The target is a Pseudomonas toxin of the RelE/ParE family, from a type II toxin-antitoxin system: MIEEEKDIVHKPLRNFWASGGKTTVGLNADFLKVLRRLLVHLHTAQSLADIKGGYGKLKDCKSLEGHQNRYELEVNGNWRLTFDCHNPQTGVVTIIDLEDVHQPGGAKKRR

The starting binder is a nanobody, numbered sequentially rather than by an antibody scheme: DVQLVESGGGLVQPGGSLRLSCAASESIANARFMAWYRQGPGEQRELVAVITRKGPMFYADSVKGRFTISRDNAKNMVYLLMSNLRPEDTAVYYCNRSTTGPWGQGTQVTVSS

The two are predicted to dock like this:
Amino acid sequence: MIEEEKDIVHKPLRNFWASGGKTTVGLNADFLKVLRRLLVHLHTAQSLADIKGGYGKLKDCKSLEGHQNRYELEVNGNWRLTFDCHNPQTGVVTIIDLEDVHQPGGAKKRR
Amino acid sequence: DVQLVESGGGLVQPGGSLRLSCAASESIANARFMAWYRQGPGEQRELVAVITRKGPMFYADSVKGRFTISRDNAKNMVYLLMSNLRPEDTAVYYCNRSTTGPWGQGTQVTVSS
Repeated sequence: MIEEEKDIVHKPLRNFWASGGKTTVGLNADFLKVLRRLLVHLHTAQSLADIKGGYGKLKDCKSLEGHQNRYELEVNGNWRLTFDCHNPQTGVVTIIDLEDVHQPGGAKKRR
Repeated sequence: DVQLVESGGGLVQPGGSLRLSCAASESIANARFMAWYRQGPGEQRELVAVITRKGPMFYADSVKGRFTISRDNAKNMVYLLMSNLRPEDTAVYYCNRSTTGPWGQGTQVTVSS
């Protein structure tokens, strides 16, 4: 469940979500169909189990030290939709980002 | 207990149009989303359209460009305008604000070839 637009920390992705998929500036056009599907899935899910049972396998994201509640969904081979889920029973997701798994260094370099 | 009553289904020819209605027994103004789902014979229930509280709308690929979801918070109503209907749109249609229920009886849409 996406509670607030600000919970999407990637600005082009936030604008995409807020516009119902109409505003695509700053996003790779090849990702748009998958991103729309994944964001709707995150929003309508009622638990972490629902996120995992939906349109793809949720991969546990074992981040560098201290990120035990962060998860990823595959956009393609190199890109992930990442998010925190602190309560598996509600499925509320925060810090939603679009990350390139080949770029160490964090969300600043992500699309 | 929120009651959701779907209506407006029927038998239509391919290419036809229908407008489905969903009446809620309680206010829907604060629901995070309202959605339409459908279930064909022997199939799992699938998401068709979502309208968010702030207004953005999303559609399944199979119905994009043909279906329009809308809501009227003052009347506690959600609508699904279906156009250019195809035989594969044949299903029982449900509205809800969750993926887990409770579910109403739904409204049958039949598109005969």

The site is largely helical. On the target, Trp17, Ala18, Gly20, Arg36 and Val40 meet the binder's CDR2 loop, while Met1, Glu3, His43 and Thr44 meet CDR1. CDR3 also reaches target Thr44, and binder Asp61, in the framework, forms a salt bridge with target Arg37. All structures and outcomes here are computed, not measured. Each trial is compared with the baseline, the best design so far.

Would proline in place of Arg32, with isoleucine in place of Phe58, make the nanobody bind any differently? Yes, far more weakly, the prediction says. In the baseline, binder Arg32 lies against target Met1 and forms a salt bridge with Glu3, while binder Phe58 nestles among target Trp17, Gly20, Arg36 and Val40. The variant cannot be placed reliably, and either change could be responsible.

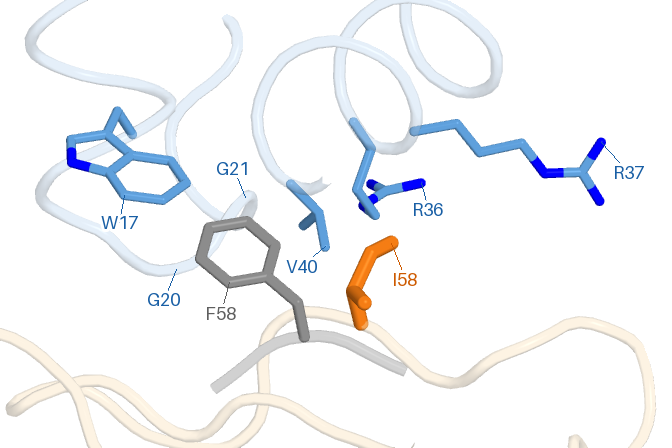
Isoleucine in place of Phe58 near target Trp17, Arg36 and Val40, with the old side chain gray, the new one orange and target residues blue. Here and below, any dashes link polar atoms that lie close in one sampled model; the description keeps to bonds found in a majority of the models.

Is tyrosine in place of Thr52 likely to make the binder stickier? No, it is predicted to be much less sticky. This small CDR2 threonine rests against target Trp17. With tyrosine no dependable pose emerges, perhaps because there is too little room for a ring.

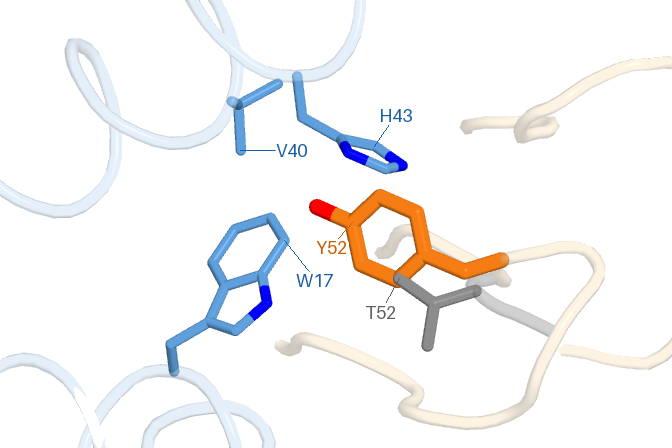
Tyrosine in place of Thr52, with target Trp17, Val40 and His43.

Would lysine in place of Met57, with isoleucine in place of Thr99, be worth keeping? No, predicted binding declines sharply. Binder Met57 only grazes target Gly20, whereas Thr99 in CDR3 sits against target Thr44. Isoleucine trades a hydroxyl for hydrocarbon bulk, but with two changes and no trustworthy complex, the cause stays open.

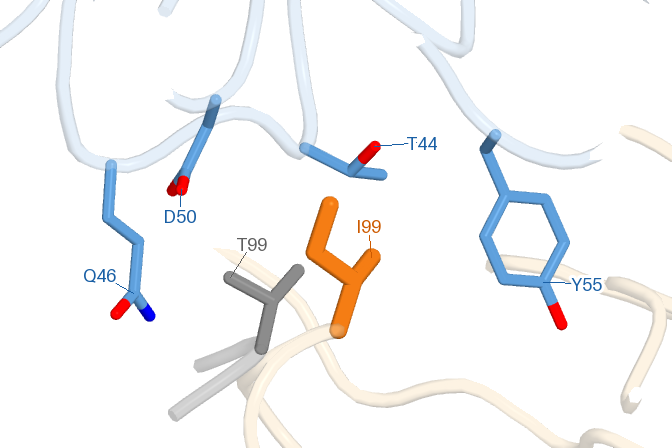
Isoleucine in place of Thr99, with target Thr44, Gln46 and Asp50.

What follows from tyrosine in place of Lys54, with isoleucine in place of Phe58? Greatly reduced binding is predicted, with no settled pose. Binder Lys54 hardly reaches target Glu5, so losing the well-surrounded ring of binder Phe58 is the likelier cause, though this trial does not isolate it.

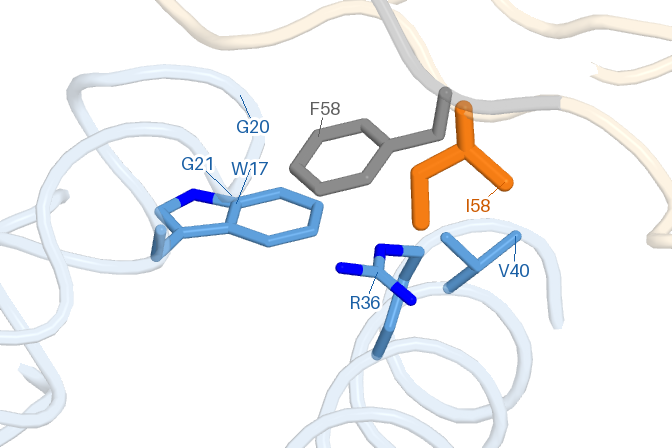
Isoleucine in place of Phe58, overlaid on the baseline pose beside target Trp17, Arg36 and Val40.

Does histidine in place of Arg32, with serine in place of Thr99, make the binder stickier? No, it is modelled as far less sticky. Histidine shortens the side chain facing target Met1 and Glu3, and serine removes a methyl group beside target Thr44. The variant's placement is too uncertain to show which matters.

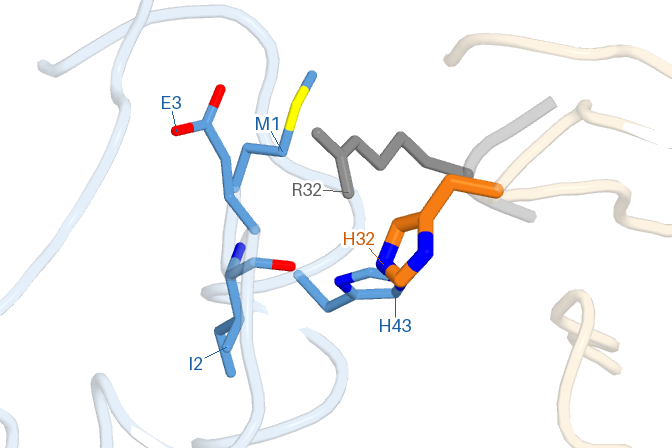
Histidine in place of Arg32, overlaid on the baseline pose beside target Met1, Glu3 and His43.

Would alanine in place of Pro56, with lysine in place of Met57, alter binding? Yes, it is predicted to be stronger, and both changes enter the baseline. Binder Pro56 leans on target Ala18, whereas alanine only brushes Trp17, Ala18 and Gly20. Binder Lys57 grazes target Gly20, as methionine does. These contacts do not explain the gain. Removing proline may let CDR2 relax, but neither change can take sole credit.

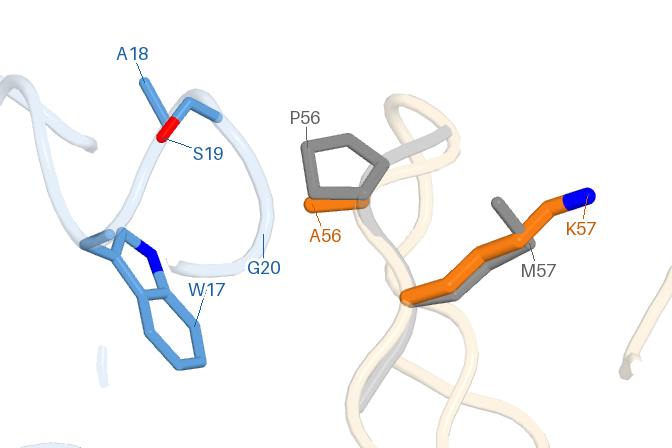
Alanine in place of Pro56 and lysine in place of Met57, with target Trp17, Ala18 and Gly20.

Is lysine in place of Arg32 likely to tighten the binder's hold? Yes, a tighter hold is predicted, and lysine is carried forward. It keeps arginine's contact with target Met1 and the backbone hydrogen bond to His43, but gives up packing against His43 and the salt bridge to Glu3. Meanwhile, binder Phe33 gains contact with target Met1, and binder Val50 with target Val40. The slimmer side chain may let these nonpolar surfaces settle together, outweighing the lost charge pair.

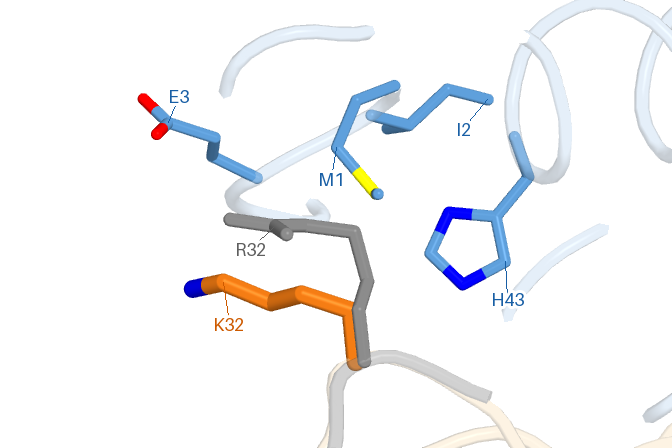
Lysine in place of Arg32, with target Met1, Glu3 and His43.

If glutamate were adopted in place of Phe58, would it be worth keeping? No, computed binding falls steeply, and no reliable pose remains. Target Arg36 might seem to invite an acid, but the binder's ring also covers target Trp17, Gly20 and Val40, where burying a charge is probably costly.

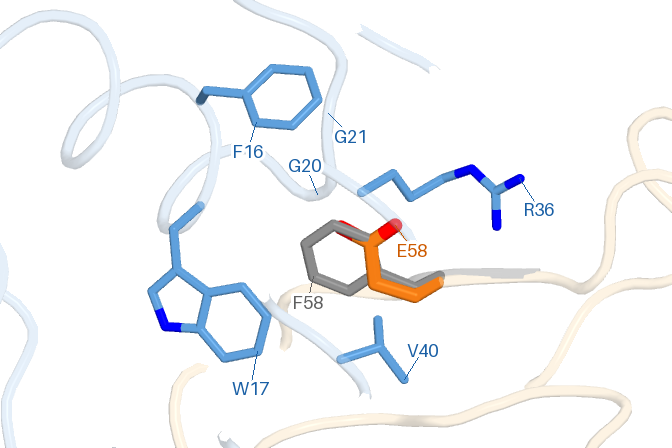
Glutamate in place of Phe58, overlaid on the baseline pose beside target Trp17, Arg36 and Val40.

What does methionine in place of Phe58 do to binding? It greatly reduces it in the prediction, leaving the complex ill-defined. Methionine is nonpolar, so greasiness alone seems insufficient. A flexible chain presumably cannot reproduce the broad, flat face that phenylalanine offers target Trp17 and Arg36.

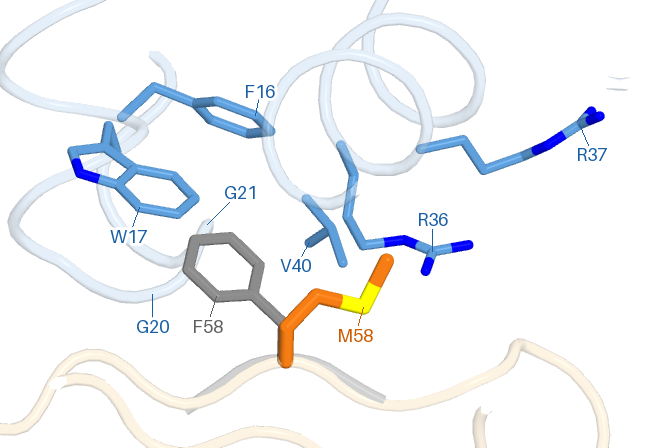
Methionine in place of Phe58, overlaid on the baseline pose beside target Trp17, Gly20 and Arg36.

Does isoleucine in place of Phe58, on its own, make the binder stickier? No, it is predicted to be far less sticky. Previously paired with other changes, it is enough by itself to leave this baseline without a credible pose. Isoleucine branches near the backbone and probably cannot span the space between target Trp17, Gly20, Arg36 and Val40.

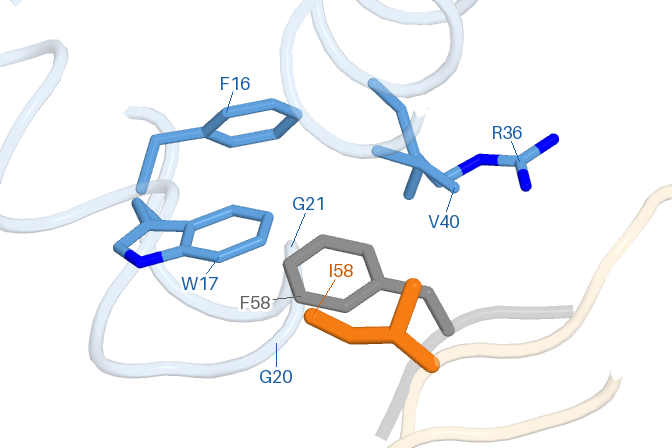
Isoleucine in place of Phe58, with target Trp17, Gly20, Arg36 and Val40.

Would tyrosine in place of Val50, with phenylalanine in place of Tyr59, make any difference? Yes, modelled binding is much weaker. Binder Val50 fits against target Val40, while binder Tyr59 only skims target Arg36. Crowding at position 50 is plausible, but there is no convincing complex, and the changes are not tested separately.

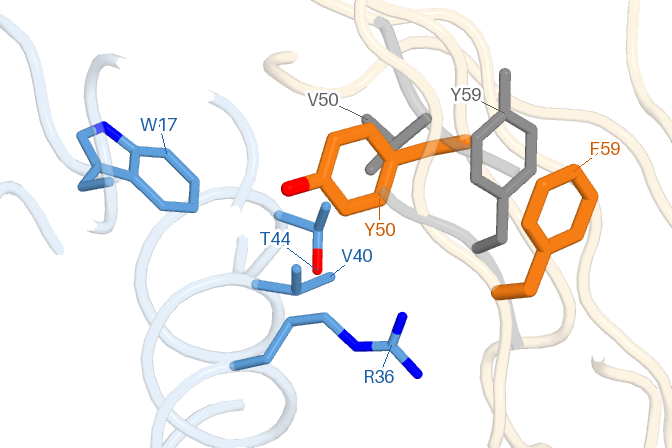
Tyrosine in place of Val50 and phenylalanine in place of Tyr59, with target Arg36 and Val40.

Is glutamine in place of both Phe33 and Thr100 likely to add stickiness? No, a large loss is predicted, with no clear docking position. Binder Phe33 spans target Met1, His43 and Thr44, whereas binder Thr100 scarcely meets target Gln46 and Asp50. Exchanging the ring for a polar amide is the stronger suspect, though both changes may contribute.

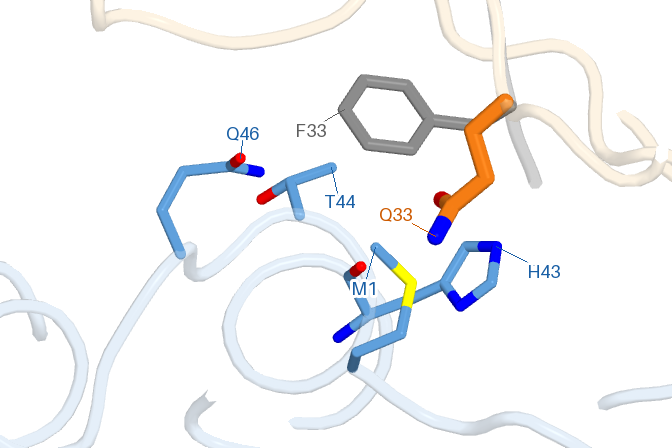
Glutamine in place of Phe33, overlaid on the baseline pose beside target Met1, His43 and Thr44.

Would leucine in place of Phe58, with threonine in place of Ser98, be worth adopting? No, expected binding drops heavily, and the pose is uncertain. Binder Ser98 makes only glancing contact with target Gln46. Leucine lacks the flat ring that lies against target Trp17, which fits the other results at position 58 without clearing threonine of blame.

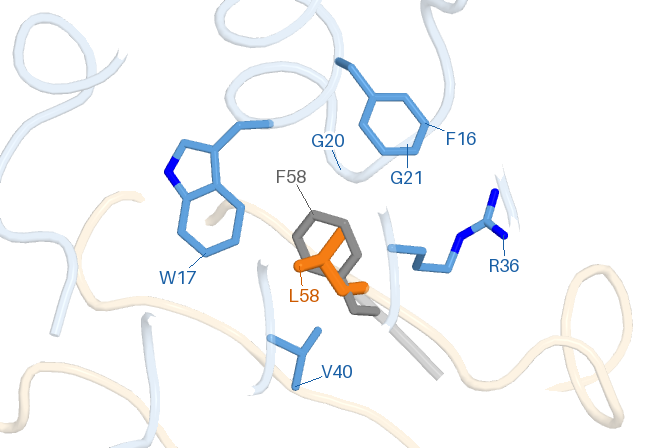
Leucine in place of Phe58, with target Trp17, Arg36 and Val40.

What is the consequence of serine in place of Arg97? Predicted binding is essentially unaltered, and the baseline keeps arginine. Either residue at this CDR3 position just brushes target Gln46. Binder Ser98 gains contact with target Met1, while binder Phe33 loses its packing there and binder Thr99 loses its packing against target Thr44. These shifts may roughly cancel.

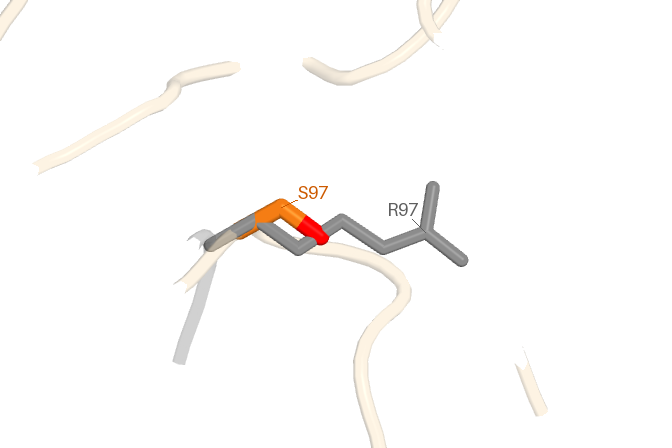
Serine in place of Arg97, with no target residue close enough to be drawn.

Does proline in place of Phe58 make the binder stickier? No, the computed result is far less sticky, with no secure placement. Proline's small ring folds back onto its own backbone, so it probably leaves the surface around target Trp17 and Val40 uncovered and may also distort CDR2.

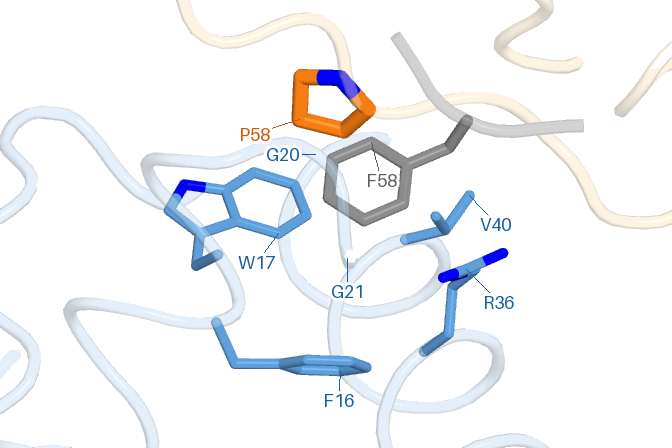
Proline in place of Phe58, with target Trp17, Arg36 and Val40.

Would threonine in place of Phe33 leave binding any different from the baseline? Yes, it is predicted to be far weaker. Here position 33 changes alone, and the binder loses its well-defined pose. Threonine is probably too short to bridge target Met1, His43 and Thr44 as the ring does.

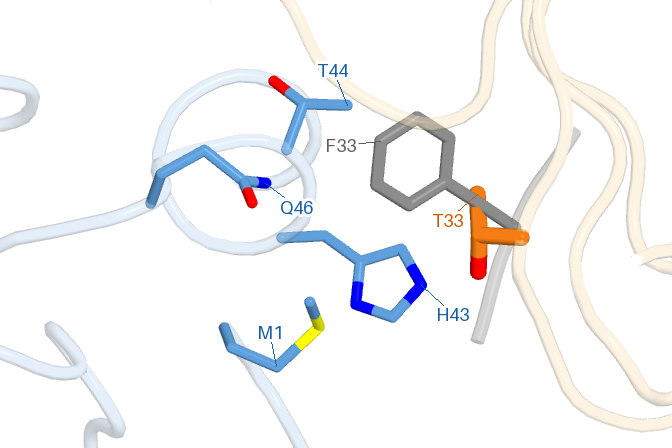
Threonine in place of Phe33, overlaid on the baseline pose beside target Met1, His43 and Thr44.

Is glycine in place of Val50 likely to improve the grip? No, the predicted grip is much poorer, and no dependable complex results. Glycine removes the side chain that meets target Val40, which may leave a gap and loosen the binder's backbone.

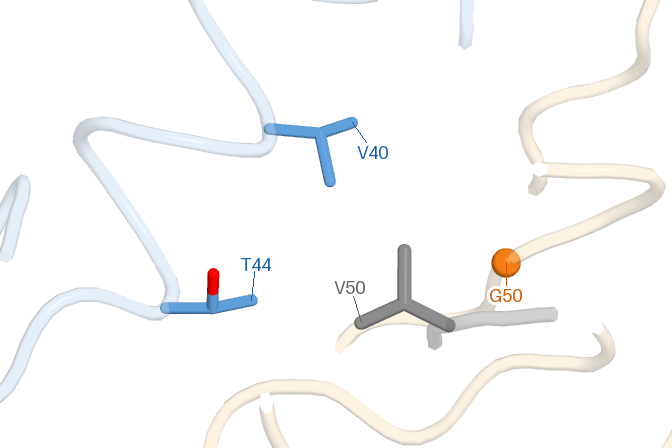
Glycine in place of Val50, with target Val40 and Thr44.

The best design overall carries lysine in place of Arg32, alanine in place of Pro56 and lysine in place of Met57: DVQLVESGGGLVQPGGSLRLSCAASESIANAKFMAWYRQGPGEQRELVAVITRKGAKFYADSVKGRFTISRDNAKNMVYLLMSNLRPEDTAVYYCNRSTTGPWGQGTQVTVSS

It is predicted to bind far better than the starting nanobody, although confidence in its modelled interface is only moderate.

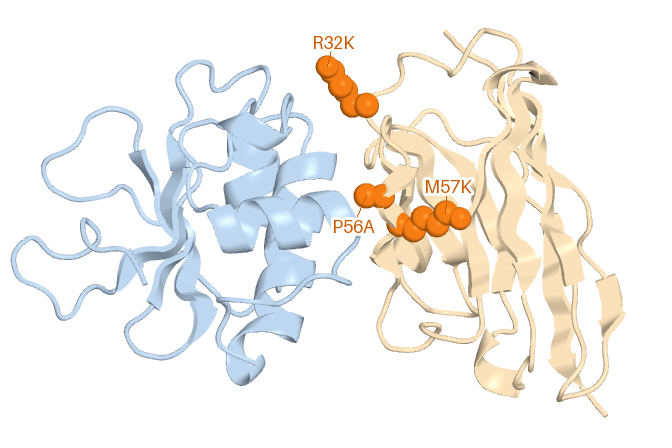
The final complex, with the target pale blue, the binder pale orange and the changed side chains as orange spheres.

What, then, does this target want from a binder? The predictions favor two phenylalanines: binder Phe58 against target Trp17, Gly20, Arg36 and Val40, and binder Phe33 across target Met1, His43 and Thr44. Alongside them they favor compact side chains, with binder Val50 on target Val40 and binder Thr52 on target Trp17. On the binder, lysine is preferred to arginine at position 32, and Ala56 with Lys57 is favored as a pair. Binder Thr99 on target Thr44, and binder Asp61, now paired with target Lys33, complete the interface, though neither is tested alone. The predictions argue against trading either ring for a nonaromatic side chain, even a greasy one at position 58, against putting a bulky ring at position 52, and against stripping the side chain from position 50.